The binder covers a mostly helical surface of a eumetazoan nucleoside diphosphate kinase, where a patch of aromatic and aliphatic side chains adjoins a polar region rich in lysine, arginine and histidine. All structures here are computed rather than measured, as is every judgment of whether a change helps, harms or preserves binding.

The target sequence is: MAELKERTFIAIKPDGVQRAIIGEVIKRFEMKGFKLVGMKMLHASEDLLMKHYVDLKDRPFFPTLINYMRSGPVVAMVWEGKGVVKTGRVMLGETNPADSKPGTIRGDFCIDVSKNIIHGSDSVESANKEISLWFKDDELVNYTSCAFSWLY

The starting design, a 77-residue minibinder, is: QSRYAGLSPAERRREMRRERALNPEVIRSFRAALIASERGAELPDLEFEAYLDFISIQGIWHRFSEEDQARIRRRAR

Predicted structure:
Amino acid sequence: MAELKERTFIAIKPDGVQRAIIGEVIKRFEMKGFKLVGMKMLHASEDLLMKHYVDLKDRPFFPTLINYMRSGPVVAMVWEGKGVVKTGRVMLGETNPADSKPGTIRGDFCIDVSKNIIHGSDSVESANKEISLWFKDDELVNYTSCAFSWLY
Amino acid sequence: QSRYAGLSPAERRREMRRERALNPEVIRSFRAALIASERGAELPDLEFEAYLDFISIQGIWHRFSEEDQARIRRRAR
């Protein structure tokens, strides 16, 4: 995959949607220079979530996790750009908000260590798997940003 | 809670009891996973995040010992 066409999956969880942070997340990724290539708000199906969390199916918390992720709408997004997987996770901040730096999403919007309002792919491999699971090919768009030559 | 949508009050109470009954097991399994991770076993980020989600859903952060809370904070970095 070409370095500049790397993609990541970002999902705002039900509590993040209720916190009304959708616009701020989008703003931060755009200001960094990443290109939005897919976005939808959905009430995730049980089947989708069981596939997303398949590696955790034997954990005792699995039914509770599925029910939580179905408790309200989520916003799924695909962002494209150089190093977007690693940079996206840096922009989200550490999963413990107390250790997250100011200026990260979790550091700015989460107080409690357990409040984890947003998901970002942890690797290019995971990103590709998550994107293909959550998005159909026709829900992703290819386009050239006029800003490309100013970023790279 | 919207995760209980469509349930009668009695059905909701039963589901809440079932979920709370998992708390001791999840606390033990998370502690074990954290200790194993400190000894070199893998604890994937998705699994770690899922444990944190469960803690948030159940409101049980305070049930972890100071030592276990410190383990969680170290892993979260």
């Amino acid at each position: 995959m070409a370095e500049l066409k790397e993609r990541t999956f970002i999902a705002i969880k039900p509590d993040g949607v209720q916190r009304a942070i959708i616009g701020e997340v989008i703003k931060r990724f755009e200001m960094k220079g990443f290109k939005l290539v897919g976005m939808k708000m959905l009430h995730a199906s049980e089947d989708l979530l069981m596939k997303h969390y398949v590696d955790l199916k034997d954990r005792p918390f699995f039914p509770t996790l599925i029910n939580y992720m179905r408790s309200g709408p989520v916003v799924a997004m695909v962002w494209e750009g150089k190093g977007v997987v690693k940079t996206g996770r840096v922009m989200l901040g550490e999963t413990n908000p107390a250790d997250s730096k100011p200026g990260t999403i979790r550091g700015d919007f989460c107080i409690d260590v357990s409040k984890n309002i947003i998901h970002g792919s942890d690797s290019v491999e995971s990103a590709n798997k998550e994107i293909s699971l959550w998005f159909k090919d026709d829900e992703l768009v290819n386009y050239t940003s006029c800003a490309f030559s100013w970023l790279y | 809670q919207s995760r209980y949508a469509g349930l009668s009050p009695a059905e909701r109470r039963r589901e809440m009891r079932r979920e709370r009954a998992l708390n001791p097991e999840v606390i033990r399994s998370f502690r074990a996973a954290l200790i194993a991770s400190e000894r070199g076993a893998e604890l994937p980020d998705l699994e770690f995040e899922a444990y944190l989600d469960f803690i948030s859903i159940q409101g049980i952060w305070h049930r972890f010992s100071e030592e276990d809370q410190a383990r969680i904070r170290r892993r979260a970095r």

The binder's second helix supplies most of the interface. Its A50, Y51, F54 and I57 cover target F61, T64, L65 and Y68, while its acidic residues pair with target K13, R59 and R89. The first helix rests against target P60. Each step modifies the baseline, the best design so far, which is initially this starting design.

## Step 1: F48N and R73H

With F48N in the binder's second helix and R73H in its third, the design ranks far worse. Originally F48 grazes target T95, and R73 grazes target N96 and D99; afterwards the binder cannot be placed reliably. Such light contacts hardly explain the loss, and the pairing hides which replacement causes it.

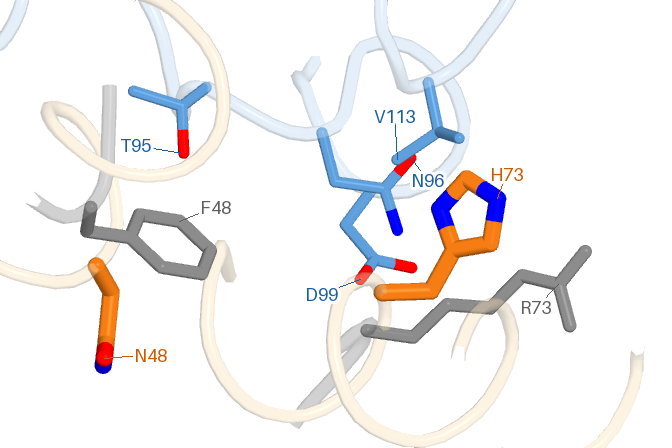
F48N and R73H are overlaid on the baseline pose, with old side chains gray, new ones orange, and target T95, N96, D99 and V113 blue. The close-ups each come from a single predicted structure, whose polar contacts are dashed; the description keeps to bonds found in a majority of the models.

## Step 2: V26Y and E47Y

Combining V26Y and E47Y sends computed binding down sharply. In the baseline, first-helix V26 meets target P60 and F61, while second-helix E47 lies against target L56 and forms a salt bridge with R59. The variant has no dependable binding mode. Crowding by the rings and loss of the charge pair are both plausible causes.

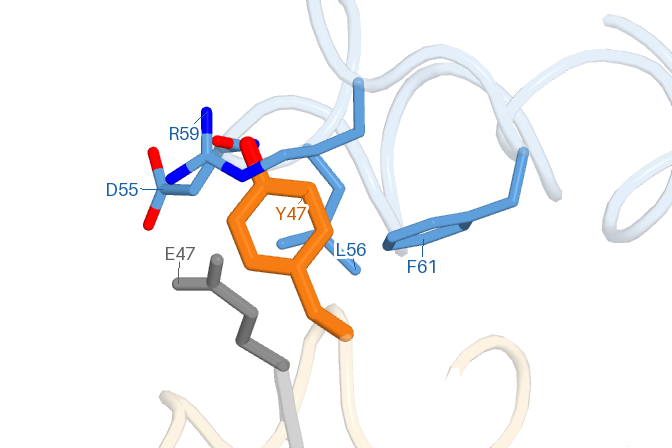
E47Y is superimposed on the baseline pose beside target D55, L56, R59 and F61.

## Step 3: L52A

L52A alone makes the design far less likely to bind, by the model. This second-helix leucine leans on target T95, and with alanine the binder's position becomes uncertain. Alanine suits helices, so the missing nonpolar bulk probably matters, though it could be supporting the binder's own fold more than that contact.

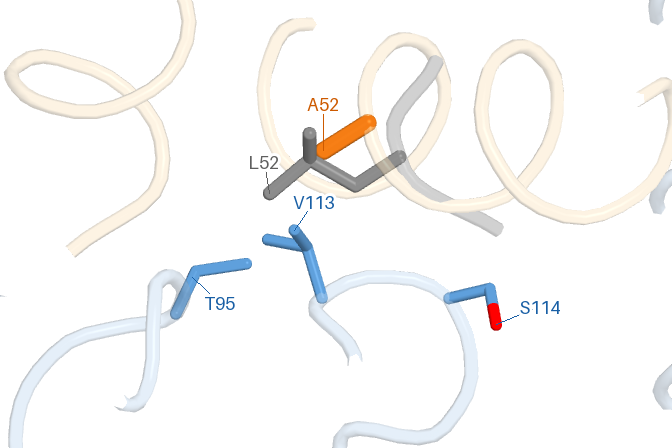
L52A is shown with target T95, V113 and S114.

## Step 4: L22Y

The first-helix replacement L22Y ranks worse than the baseline. Leucine sits against target P60, whereas the tyrosine variant yields no trustworthy complex. Aromatic rings often stack well on proline, but this position may suit a smaller, branched side chain.

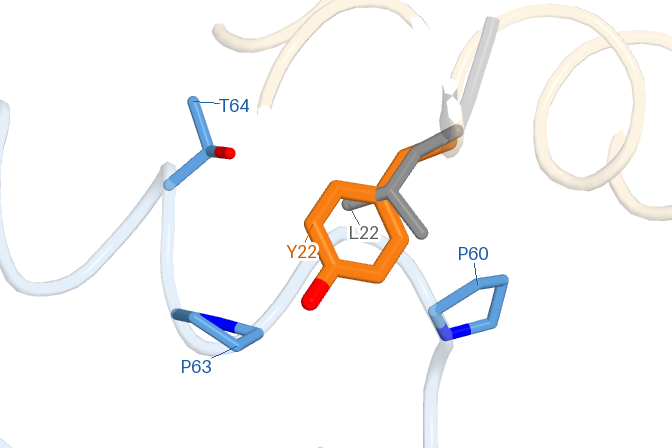
L22Y appears alongside target P60, P63 and T64.

## Step 5: S29Y

With S29Y, also in the first helix, the modelled interface deteriorates greatly. The serine has no persistent target partner, and the tyrosine variant does not dock convincingly. Contacts offer no explanation; perhaps the large ring disturbs how the binder's helices fit together.

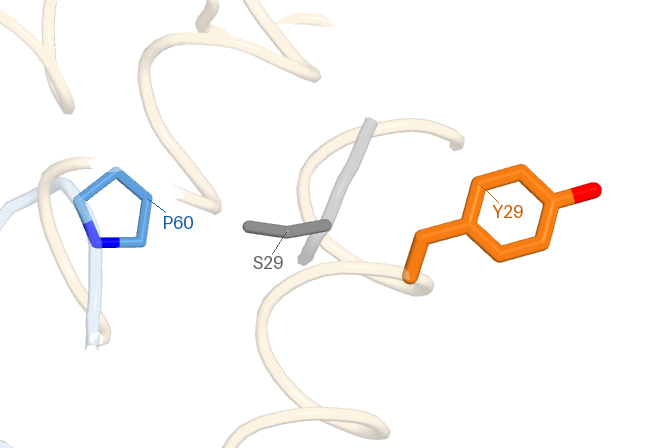
S29Y is laid onto the baseline pose with target P60.

## Step 6: R3K and F54A

R3K together with F54A ranks far worse. R3, in the binder's opening loop, touches target N67, and second-helix F54 covers target F61 and T64. The new contacts cannot be assigned with confidence. Lysine preserves the charge while alanine removes a whole ring from the nonpolar patch, so F54A is the likelier cause, although it is not isolated.

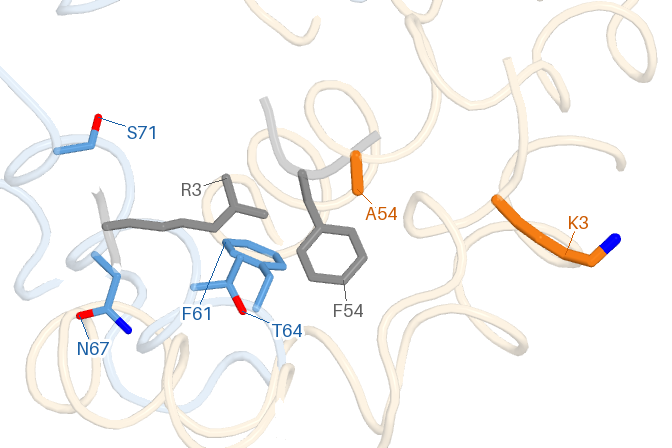
R3K and F54A are overlaid on the baseline pose with target F61, T64, N67 and S71.

## Step 7: E15V and F54P

Computed binding falls steeply with E15V and F54P. First-helix E15 has no lasting target contact, unlike F54 on target F61 and T64, and the variant finds no reliable placement. Proline removes both the aromatic ring and a backbone hydrogen-bond donor, which could distort the main binding helix. E15V may contribute too.

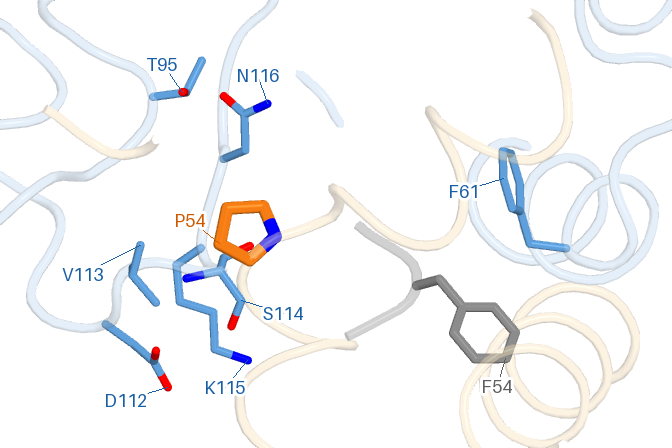
F54P is superimposed on the baseline pose, with target residues including F61, T95, V113 and S114.

## Step 8: E47A and L52F

The second-helix pair E47A and L52F leaves the design much less likely to bind, by the model. The baseline has E47 against target L56 and R59, and L52 against target T95; the variant's arrangement is unresolved. Alanine cannot form the salt bridge to R59, and phenylalanine may fit poorly in leucine's space. Either could be responsible.

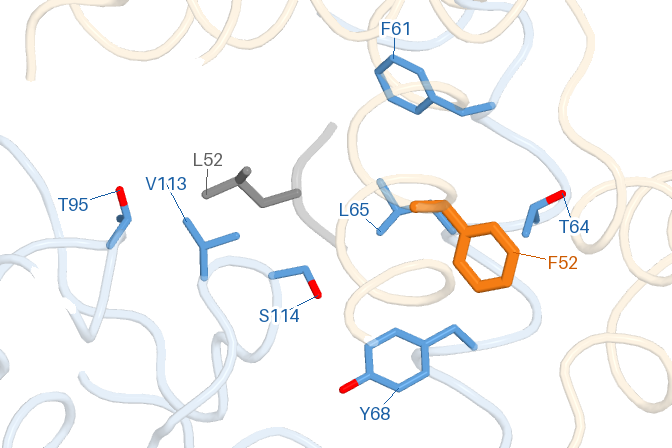
L52F is laid onto the baseline pose, with target residues including F61, Y68, T95 and V113.

## Step 9: F48M

F48M by itself ranks far worse. The phenylalanine only brushes target T95, yet with methionine the model cannot settle on a complex. Hydrophobic character alone seems insufficient, and the ring may brace the binder's second helix in its binding geometry.

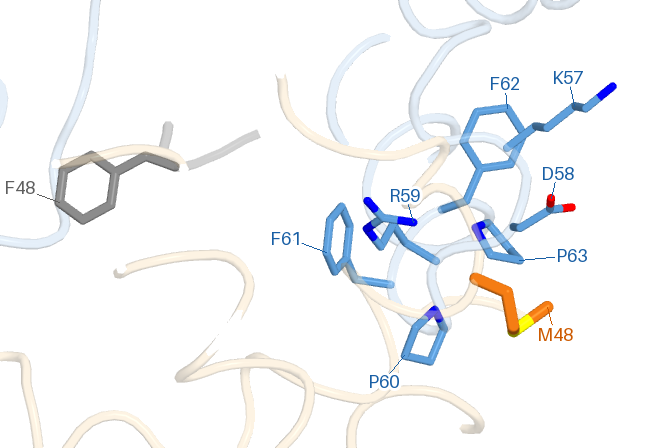
F48M is overlaid on the baseline pose, with target K57 through P63 drawn.

## Step 10: L22Y and D53E

When L22Y is joined by D53E, the modelled interface deteriorates severely. In the baseline, L22 meets target P60, while second-helix D53 pairs with target K13 and lies against Y68. No credible placement remains. Since L22Y alone costs less, D53E probably adds harm, perhaps because its extra methylene carries the charge out of position.

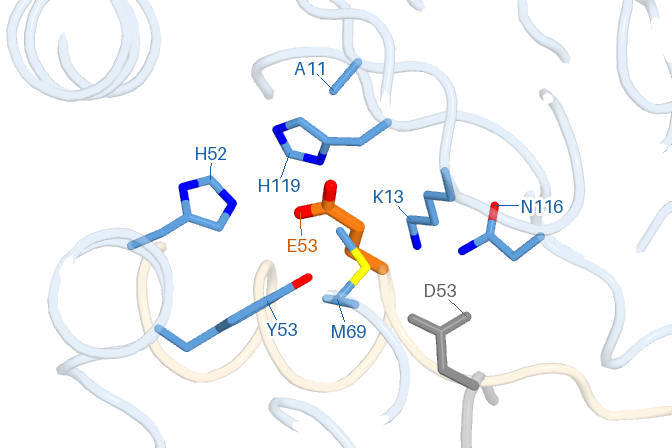
D53E is superimposed on the baseline pose, with target residues including K13, H52, Y53 and H119.

## Step 11: F48S

F48S lowers computed binding by a large margin. Again a glancing contact with target T95 gives way to an uncertain complex. Serine and methionine each fare badly alone, as does asparagine in a pair, which supports a structural role for the binder's ring.

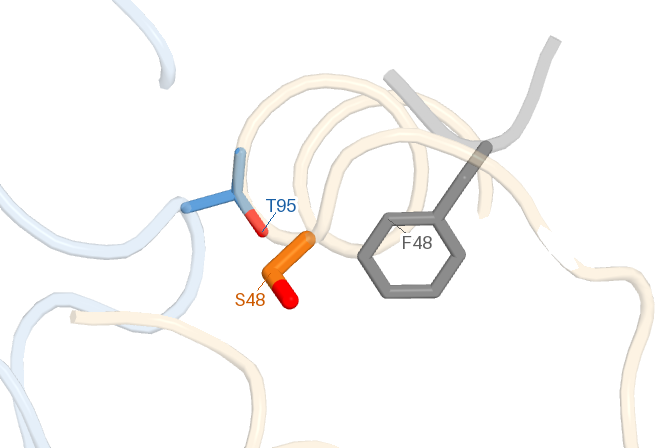
F48S is laid onto the baseline pose with target T95.

## Step 12: R73K

With R73K, the ranking is essentially unchanged, and the replacement is not kept. Third-helix R73 lightly touches target N96 and D99, whereas lysine reaches only N96. This peripheral position appears to accept either positive side chain. Binder L52 also loses its contact with target T95 at no evident cost, suggesting that the leucine matters for some other reason.

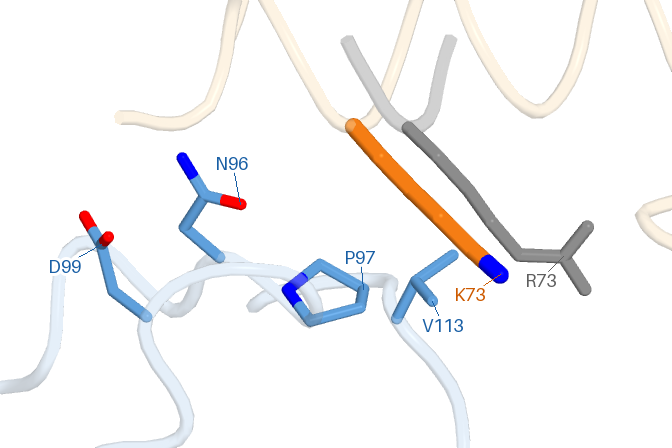
R73K is shown with target N96, P97, D99 and V113.

## Step 13: E25G and F54L

The design carrying E25G and F54L ranks worse. First-helix E25 originally rests on target P60, and F54 on target F61 and T64; the variant's contacts are too uncertain to read. Glycine can loosen a helix, while leucine offers part of phenylalanine's nonpolar bulk. That bulk might explain why the loss is milder than with alanine or proline at position 54, but the accompanying replacements differ.

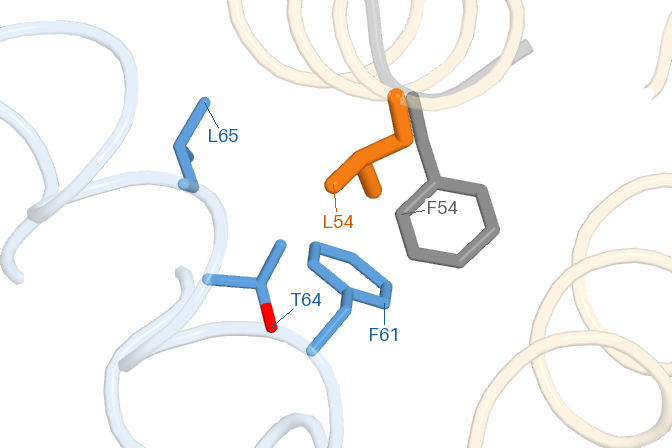
F54L appears beside target F61, T64 and L65.

## Step 14: R3Q and E47D

R3Q with E47D makes binding far less likely, by the model. The baseline places R3 on target N67 and E47 on target L56 and R59, but the variant has no well-defined position. Aspartate keeps the negative charge and may simply lack the reach, although an effect of neutralizing binder R3 cannot be excluded.

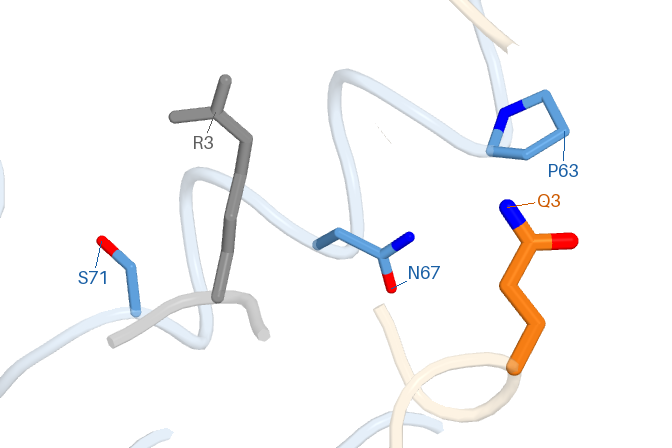
R3Q is overlaid on the baseline pose with target P63, N67 and S71.

## Step 15: S56A

S56A ranks better and becomes the baseline. The second-helix serine lies against target S114 and K115 and hydrogen-bonds to the latter, whereas alanine holds no consistent contact in this model. Binder L52 also parts from target T95. Lost contacts do not explain a gain, but alanine's stronger preference for helix may outweigh a hydrogen bond that water could readily replace.

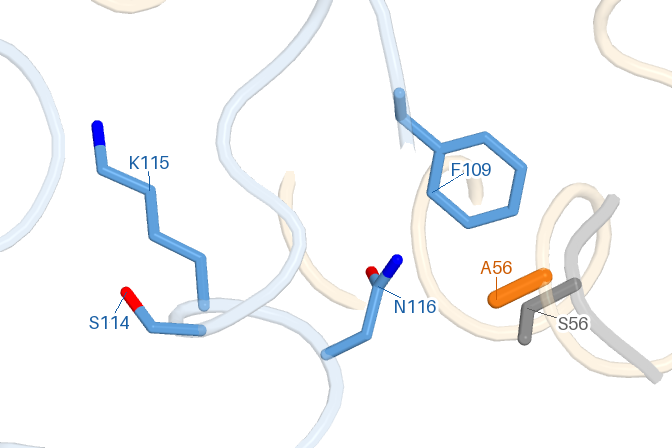
S56A is shown with target F109, S114, K115 and N116.

## Step 16: R17A and P24A

Adding R17A and P24A to the S56A baseline raises computed binding greatly, and both are kept. Neither first-helix position steadily engages the target before or after, so the effect is presumably indirect. Removing the proline may regularize the stretch that presents binder L22, E25 and V26 to target P60, but its contribution cannot be separated from that of R17A.

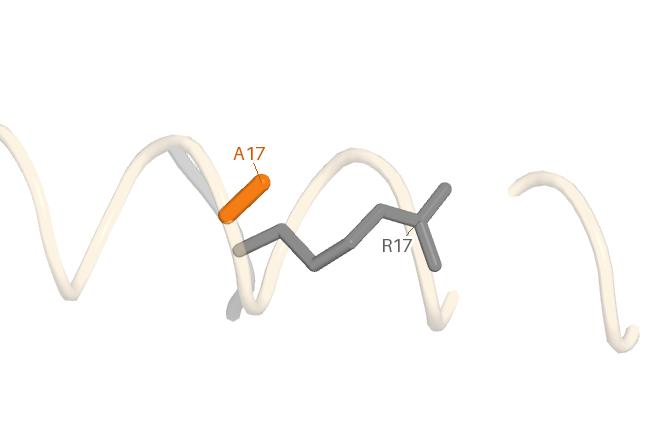
R17A is shown with the old binder laid onto the new pose and no target residue near enough to draw.

## The resulting design

The best design carries R17A, P24A and S56A, ranks far better than the start and has a confidently predicted interface.

Its sequence is: QSRYAGLSPAERRREMARERALNAEVIRSFRAALIASERGAELPDLEFEAYLDFIAIQGIWHRFSEEDQARIRRRAR

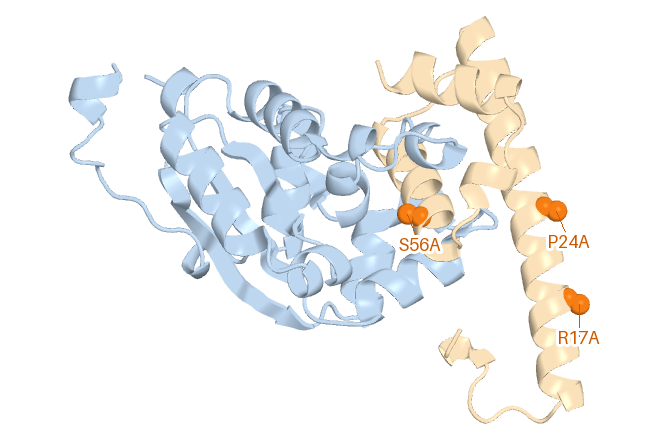
The whole complex shows the target in pale blue and the binder in pale orange, with R17A, P24A and S56A as orange spheres.

The grip around target P60 and F61 survives, while the polar side rearranges. Binder E49 has exchanged target R89 and T95 for a salt bridge with K13 and a hydrogen bond to H119, and binder A56 now sits against target N116. The original contacts from both ends of the binder, and from its L52, I55 and W61, are gone.

The predictions favor a binder that covers the target's nonpolar patch with closely fitting side chains: aliphatic L22 and V26 at target P60, with E25 alongside; small A50 and aromatic Y51 and F54 at target F61; L46 at target Y53; and I57 at target T64 and Y68. They also favor acidic partners for the target's basic residues, with binder D45 at R89, E47 at R59, and E49 and D53 at K13. Many of these assignments rest on modelled contacts or paired replacements, so their individual weights remain uncertain.

Around that core, the predictions favor keeping the binder's F48 ring and L52 side chain, and using alanine at position 56 and, as a pair, at 17 and 24. They argue against tyrosine at binder positions 22 and 29 and, more tentatively, against removing the F54 ring or changing the length of the acids at 47 and 53. The modelled gains seem to come from better-supported helices presenting an existing core, rather than from a larger contact surface.